Fitting a nanobody to an Hpt domain from Victivallis

A methionine sits at the end of a helix in this Hpt domain-containing protein from Victivallis, offering a flexible, greasy side chain to an approaching binder. Ours is a nanobody, numbered sequentially along its chain. All structures and binding effects here come from computation, not measurement.

Target: MKEMIVAYIRDNMGLDEEFAGELIDDYRSTITEYIGKAHAAIEASDAAEMRRIGHTIKGFSANIGAEPVRVLGLKLQEAGEAGDVAAGSGLVEEIEGAISAL

Starting nanobody: QVQLVETGGGLVQPGGSLRLSCAASGFTISENTMGWARQVPGKGLEWVSYIFISGLLYYQDSVKGRFTISRDNAKSTVYLQMNSLKPEDTAVYYCATGQLDDDVGGAIESWGQGTQVTVSS

Computed backbone of the complex, before any changes:
């Protein structure tokens, strides 16, 4: 995944490889922060907040070409739209697993 | 209803300063990557600066040290402070966001009509 992201950042954002590393580190930290917010939203049964978090994870992942996480973020958004807070925990765990490999 | 409206362009002499503003509506700017692009005559469209969700900043080499991107989340506004302007900075400047709104993939970019910056004697 990391090599695909570096290529995407270079080719689609016009960023050099040195900054790509910095952006990937920033992305990992940001998604980790949003994972925490997702856990809080799920604990509070806040489906609307879970939807917003899913949308943010999807959007940032798309910007850098992190397709596996974009798909998971979209699923989290869709679960929030459906009011299915229970589905959110498993999706968040998959997102955690995906970004830990970066 | 995502809208981005750029203002603050104009004619300035070399060495001058301008501050561009991008008023955003229909979304939360702090939850999205925001950027400035410019259409330089003869060079096409190029990215100038990004501000990422965390506040991480990017500047293309030609503007580093002269341009500063910032945001005011309470006012839903992104700024580009442009100092030490050069004739090469002459362009139409666009504010943009890379938010995706569907499951097909790809970025949906929302940007306004742009604001003209002209640096000339």
């Amino acid at each position: 995944m990391k090599e695909m992201i570096v290529a995407y950042i270079r080719d689609n954002m016009g960023l050099d490889e040195e900054f790509a590393g910095e952006l990937i580190d920033d992305y990992r930290s940001t998604i980790t922060e949003y994972i925490g917010k997702a856990h809080a939203a799920i604990e509070a049964s806040d489906a609307a907040e879970m939807r917003r978090i899913g949308h943010t994870i999807k959007g940032f992942s798309a910007n850098i070409g992190a397709e596996p996480v974009r798909v998971l973020g979209l699923k989290l958004q869709e679960a929030g739209e459906a009011g299915d807070v229970a589905a959110g925990s498993g999706l968040v765990e998959e997102i955690e697993g995906a970004i830990s490999a970066l | 209803q995502v809208q981005l409206v750029e203002t603050g362009g104009g004619l300035v002499q070399p060495g001058g300063s301008l501050r561009l503003s991008c008023a955003a509506s229909g979304f939360t700017i702090s939850e999205n990557t925001m950027g400035w692009a410019r259409q330089v005559p003869g060079k096409g469209l190029e990215w100038v600066s990004y501000i990422f969700i965390s506040g991480l900043l990017y500047y293309q080499d030609s503007v580093k040290g002269r341009f500063t991107i910032s945001r005011d989340n309470a006012k839903s506004t992104v700024y580009l402070q442009m100092n030490s302007l050069k004739p090469e900075d002459t362009a139409v400047y666009y504010c943009a966001t890379g938010q995706l709104d569907d499951d097909v993939g790809g970025a949906i970019e929302s940007w306004g009509q742009g604001t003209q910056v002209t640096v000339s004697s």

That methionine is the target's Met13, which forms a hydrophobic patch with Leu15, Phe19, Leu23 and Phe60. The nanobody covers it with CDR2, while CDR1 and CDR3 hydrogen-bond to the target's Asn63. Every replacement is in the nanobody, and each design is compared with the parent, the best so far.

Problem: Does tryptophan in place of Tyr58 impair binding?

Solution: No, predicted binding improves, and this becomes the parent. Both rings lie against the target's Leu15 and Phe19, but the broader indole probably covers them better. The gain comes despite a lost salt bridge between the nanobody's Glu31 and the target's Arg52.

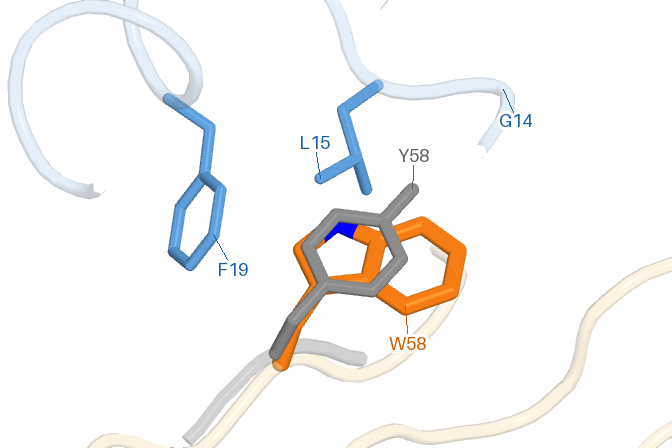
Tryptophan in place of Tyr58 beside the target's Leu15 and Phe19, with the old side chain gray, the new one orange and target residues blue. Here and below, any dashes link polar atoms that lie close in one sampled model; only those that persist from model to model count as bonds in the text.

Problem: With tyrosine in place of Leu56, histidine for Leu100, glutamine for Asp101 and threonine for Gly106, how well does the nanobody bind?

Solution: Probably far less well. No reliable pose emerges. The three CDR3 positions only grazed the target, whereas Leu56 nestled among its Phe19, Glu22, Leu23 and Asp26. Crowding there is plausible but unproven.

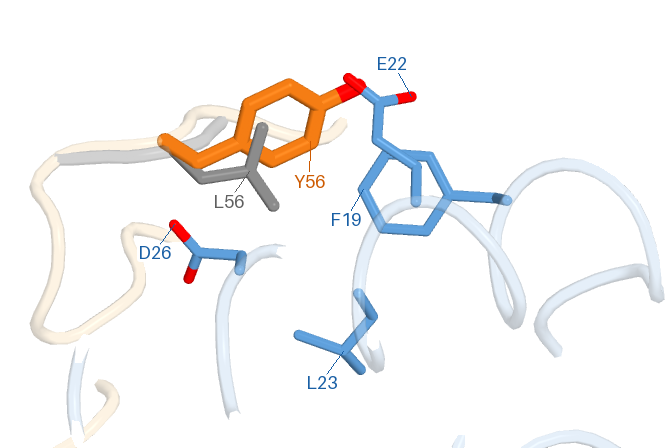
Tyrosine in place of Leu56, laid onto the parent's pose near the target's Phe19, Glu22, Leu23 and Asp26.

Problem: With valine in place of Phe52, phenylalanine for Leu56 and glutamine for Gly98, would the nanobody lose grip?

Solution: Yes, its predicted grip loosens greatly, again without a trustworthy pose. Phe52 spanned the target's Met13, Phe19, Leu23 and Phe60. Valine may leave a hollow there, though the other replacements could share the blame.

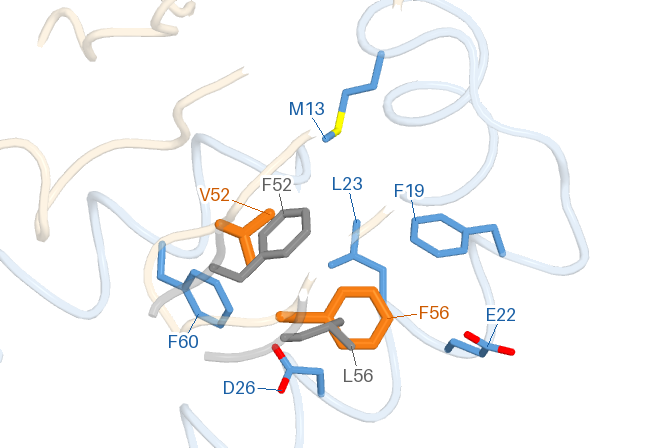
Valine in place of Phe52 and phenylalanine for Leu56, near the target's Met13, Phe19, Leu23 and Phe60.

Problem: How would you characterise proline in place of Ile53, histidine for Gly98 and arginine for Gln99?

Solution: Favourable: predicted binding improves, giving a new parent. Pro53 keeps the target's Phe60 but leaves Thr30, His98 supplies a side chain against Met13, and Arg99 gives up glutamine's hydrogen bond to His55. The pose shifts, taking the nanobody's Phe52 off Phe60. Its Thr33, Leu100 and Gly105 gain contacts with the target's Asn63, Lys58 and Arg70, respectively. No single replacement can claim the credit.

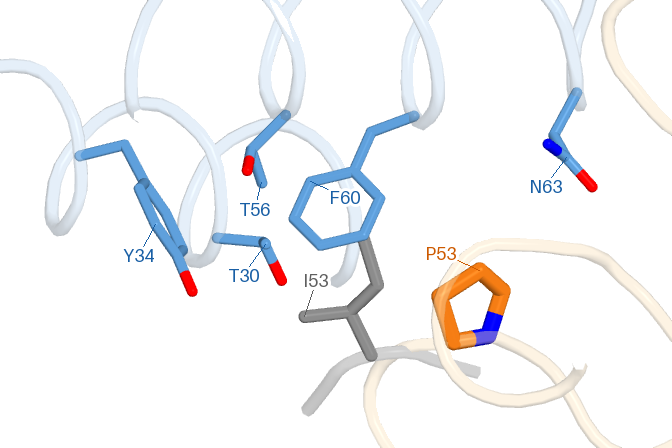
Proline in place of Ile53, near the target's Thr30 and Phe60.

Problem: If tyrosine in place of Asp102 were the only difference, would binding remain the same?

Solution: No, it is predicted to decrease. The aspartate formed a salt bridge with the target's Lys58, while the uncharged tyrosine finds no steady partner. Other contacts with the target's Lys58, Asn63 and Arg70 also vanish, suggesting that the charge pair anchors CDR3.

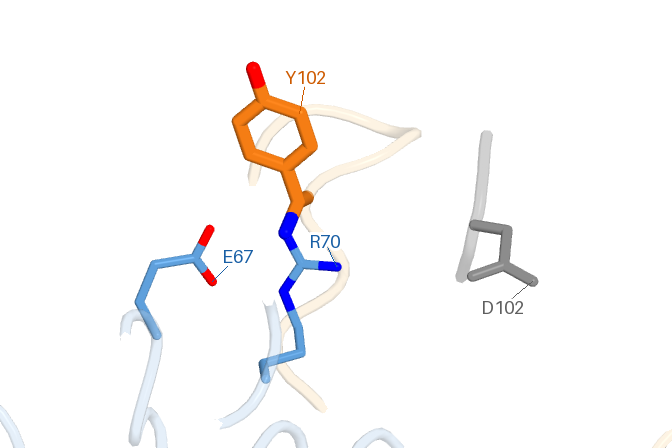
Tyrosine in place of Asp102 near the target's Glu67 and Arg70, with the parent laid onto the new pose.

Problem: Do tyrosine in place of Ser54, histidine for Leu56, isoleucine for Trp58 and glutamate for Gly105 impair binding?

Solution: Yes, predicted binding is badly impaired. Tyr54 rests on the target's Asp26 and Phe60 but loses serine's hydrogen bond to Asp26. His56 gains one to the target's Glu22, yet positions 52, 56 and 58 all let go of Phe19. Glu105 trades a backbone bond to the target's Arg70 for a likely repulsive spot beside Glu67.

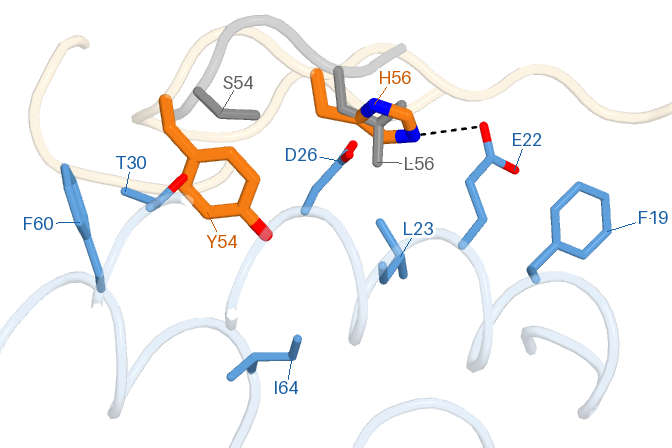
Tyrosine in place of Ser54 and histidine for Leu56, near the target's Phe19, Glu22, Asp26 and Phe60.

Problem: With glutamate in place of Asp102, how well does the nanobody bind?

Solution: Probably about as well as before, so the parent stays. The longer acid keeps the salt bridge to the target's Lys58 and adds a hydrogen bond to His55. Charge seems to matter more here than reach.

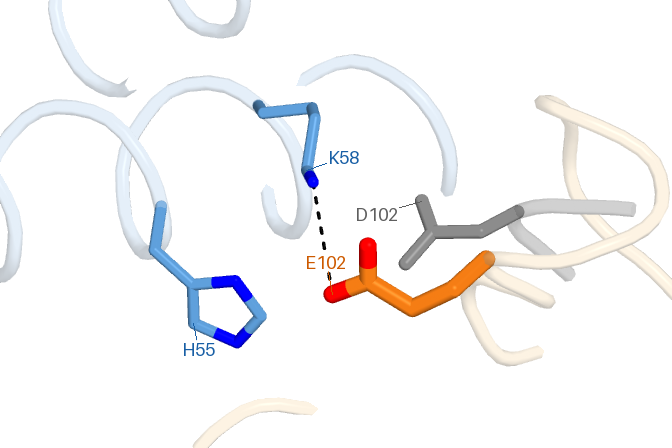
Glutamate in place of Asp102, beside the target's His55 and Lys58.

Problem: With aspartate in place of Leu100, would the nanobody lose grip?

Solution: No, its predicted grip stays about the same, and the parent is kept. Leucine lay against the target's Lys58 and Gly59; aspartate touches Lys58 and Ala62 and forms a salt bridge with the lysine. Losing the bond from the nanobody's Gly105 to the target's Arg70 may offset that gain.

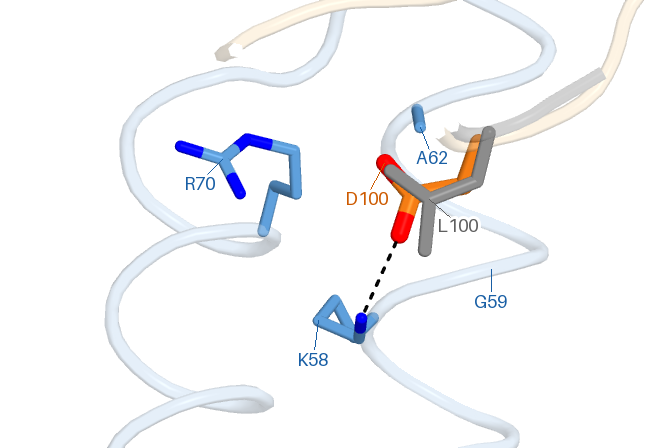
Aspartate in place of Leu100, near the target's Lys58, Gly59, Ala62 and Arg70.

Problem: How would you characterise valine in place of Thr33, tryptophan for Leu56 and phenylalanine for Leu100?

Solution: Unfavourable: predicted binding suffers heavily. Valine resembles threonine but lacks its hydroxyl, and both hydrogen bonds to the target's Asn63 disappear. Trp56 reaches the target's Leu15 and Glu22 but leaves Phe19, as does the nanobody's Phe52. Phe100 moves from the target's Lys58 to Ala62 and Arg70.

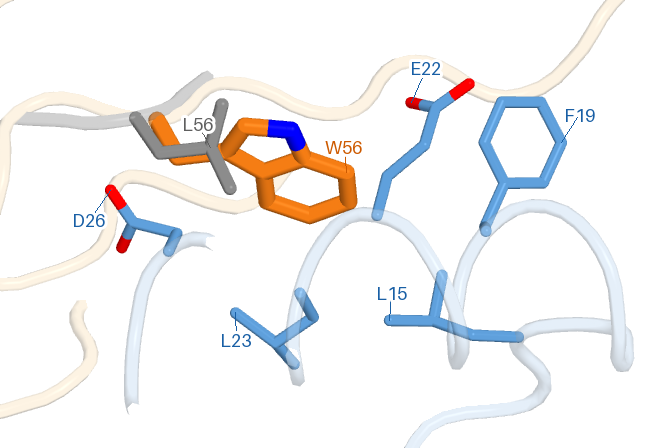
Tryptophan in place of Leu56, near the target's Leu15, Phe19, Glu22, Leu23 and Asp26.

Problem: If aspartate in place of Leu100, glutamate for Asp102, and isoleucine for both Val104 and Glu109 were the only differences, would binding remain the same?

Solution: No, it is predicted to increase, making this the parent. Asp100 now pairs with the target's Lys58 and Arg70, while Glu102 holds Lys58. The nanobody's His98 gains a backbone bond to the target's Asn63, and its Ala107 meets the target's Tyr8. Neither acid helped alone, and the isoleucines make little or no contact, so the benefit may lie in how the whole loop settles.

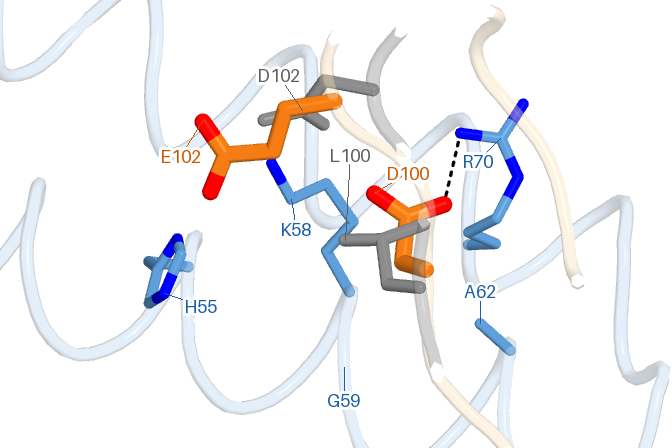
Aspartate in place of Leu100 and glutamate for Asp102, near the target's Lys58 and Arg70.

Problem: Do proline in place of Thr33, threonine for Tyr50, tyrosine for Pro53 and lysine for Leu57 impair binding?

Solution: Yes, severely, in the prediction. Pro33, with neither hydroxyl nor backbone NH, loses both hydrogen bonds to the target's Asn63. Tyr50 bonded to the backbone of the target's Met13 and covered Met13 and Leu15; the shorter threonine does neither. Tyr53 adds the target's Thr30, and position 57 stays peripheral.

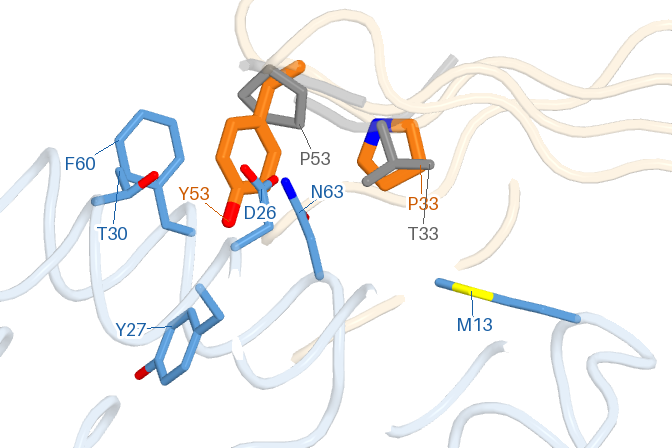
Proline in place of Thr33 and tyrosine for Pro53, near the target's Met13, Thr30, Phe60 and Asn63.

Problem: With tyrosine in place of Trp58, arginine for His98, valine for Arg99 and glutamate for Ile104, how well does the nanobody bind?

Solution: Probably less well. Tyr58 keeps the same partners but undoes the earlier favourable replacement. Arg98 leaves the target's Met13 to hydrogen-bond with Tyr8, and the nanobody's Asn32 and Ala107 lose their contacts with the target's Asn63 and Tyr8. Val99 and Glu104 have no steady partners.

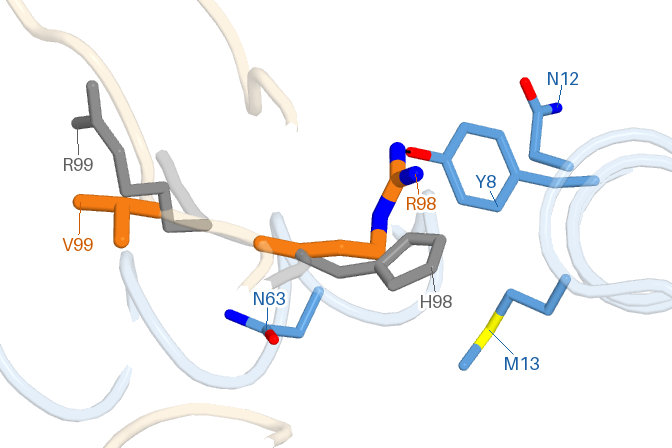
Arginine in place of His98 and valine for Arg99, near the target's Tyr8, Met13 and Asn63.

Problem: With phenylalanine in place of Leu56, glycine for Leu57, methionine for Gly105 and arginine for Ile109, would the nanobody lose grip?

Solution: Yes, its predicted grip loosens sharply. Phe56 keeps leucine's partners and adds the target's Glu22, while Gly57 still only brushes Phe19. Met105 reaches the target's Gly65 and Glu67, and Arg109 bonds to the backbone of Asn12. The nanobody's Asn32 and His98 lose hydrogen bonds to the target's Asn63, but the contacts hardly explain so large a drop.

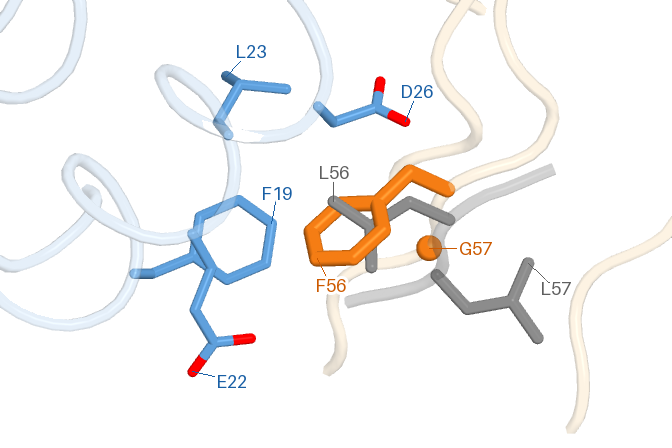
Phenylalanine in place of Leu56 and glycine for Leu57, near the target's Phe19, Glu22, Leu23 and Asp26.

Problem: How would you characterise isoleucine in place of both Thr33 and Pro53, leucine for Trp58 and serine for Arg99?

Solution: Strongly unfavourable for predicted binding. Ile33 keeps the backbone bond to the target's Asn63 but cannot make the side-chain one. Ile53 and Leu58 retain their partners, and Ser99 makes no lasting contact. The hydrophobic fit seems to slip: the nanobody's Phe52 and Leu56 both leave the target's Phe19, and Leu56 also leaves Leu23.

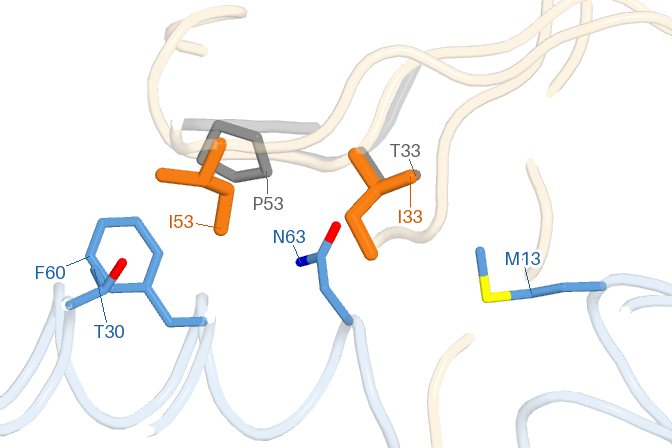
Isoleucine in place of both Thr33 and Pro53, near the target's Met13, Phe60 and Asn63.

Problem: If leucine in place of Phe52, valine for Pro53, threonine for Ser54 and asparagine for Asp100 were the only differences, would binding remain the same?

Solution: No, it is predicted to fall steeply, with no dependable pose. Gone are the ring covering the target's Met13, Phe19 and Leu23 and the charge pairing with Lys58 and Arg70. The nanobody residues facing Phe60 and Asp26 change too, so the cause cannot be singled out.

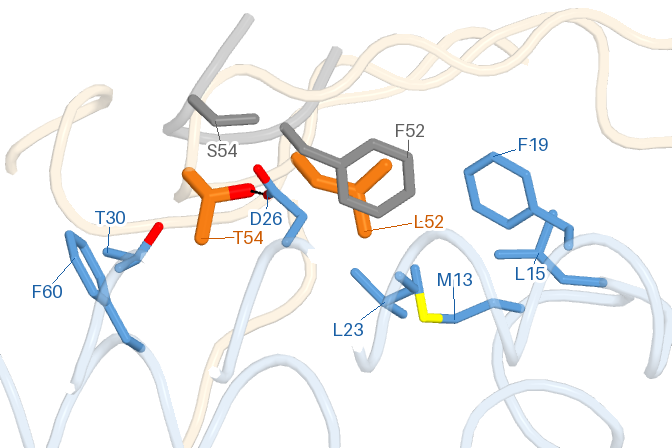
Leucine in place of Phe52 and threonine for Ser54, near the target's Met13, Phe19, Leu23 and Asp26.

Problem: Do isoleucine in place of Pro53, tyrosine for Trp58 and glutamate for His98 impair binding?

Solution: Yes, predicted binding is greatly impaired. Ile53 and Tyr58 keep their partners, though the smaller ring probably covers less. Glu98, like arginine earlier, abandons the target's Met13 for Tyr8, and the nanobody's Asn32 and Ala107 again lose their contacts. Histidine's ring may suit the methionine better than either charged chain.

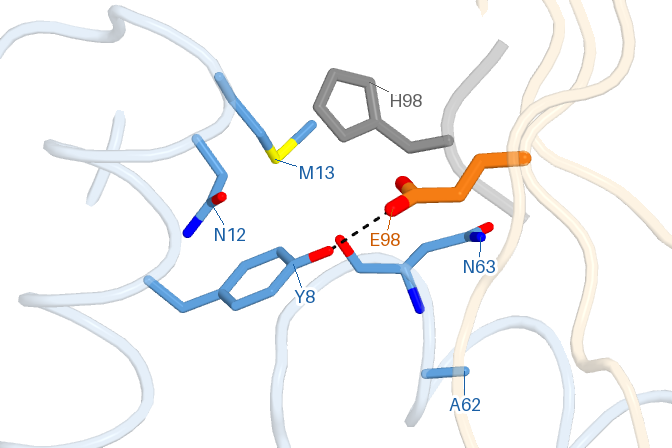
Glutamate in place of His98, near the target's Tyr8, Met13 and Asn63.

The best design overall is the tenth, carrying Pro53, Trp58, His98, Arg99, Asp100, Glu102, Ile104 and Ile109. It is predicted to bind far better than the start, with a confidently modelled interface.

Final nanobody: QVQLVETGGGLVQPGGSLRLSCAASGFTISENTMGWARQVPGKGLEWVSYIFPSGLLWYQDSVKGRFTISRDNAKSTVYLQMNSLKPEDTAVYYCATHRDDEDIGGAIISWGQGTQVTVSS

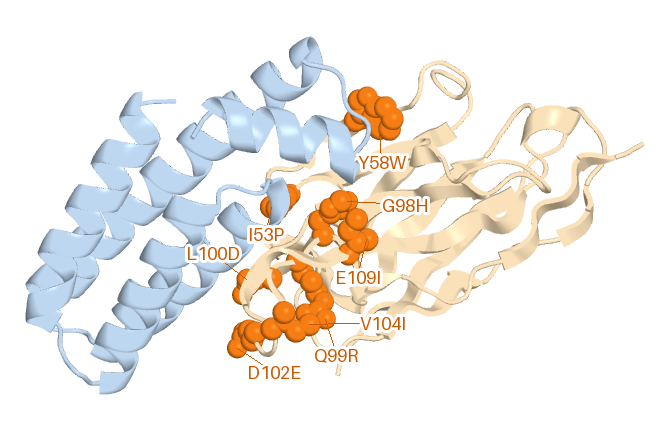
The whole final complex, target pale blue and nanobody pale orange, with side chains that differ from the start as orange spheres.

What does this target want? The predictions favor aromatic cover for its Met13, Leu15, Phe19 and Leu23, supplied by the nanobody's Tyr50, Phe52 and Trp58, alongside a compact Leu56. They favor a small hydroxyl at nanobody positions 33 and 54, for the target's Asn63 and Asp26. Pro53 against the target's Phe60 and His98 against its Met13 also appear useful, though they arrived together. Facing the target's Lys58 and Arg70, they favor an acid at nanobody position 102, with another at 100 helpful only in combination.

The predictions argue against losing the charge at 102 or reverting to tyrosine at 58, both tested singly. Rings at 56, smaller side chains at 50 or 52, and removal of the hydroxyl at 33 also look best avoided, although each fared poorly only alongside other replacements.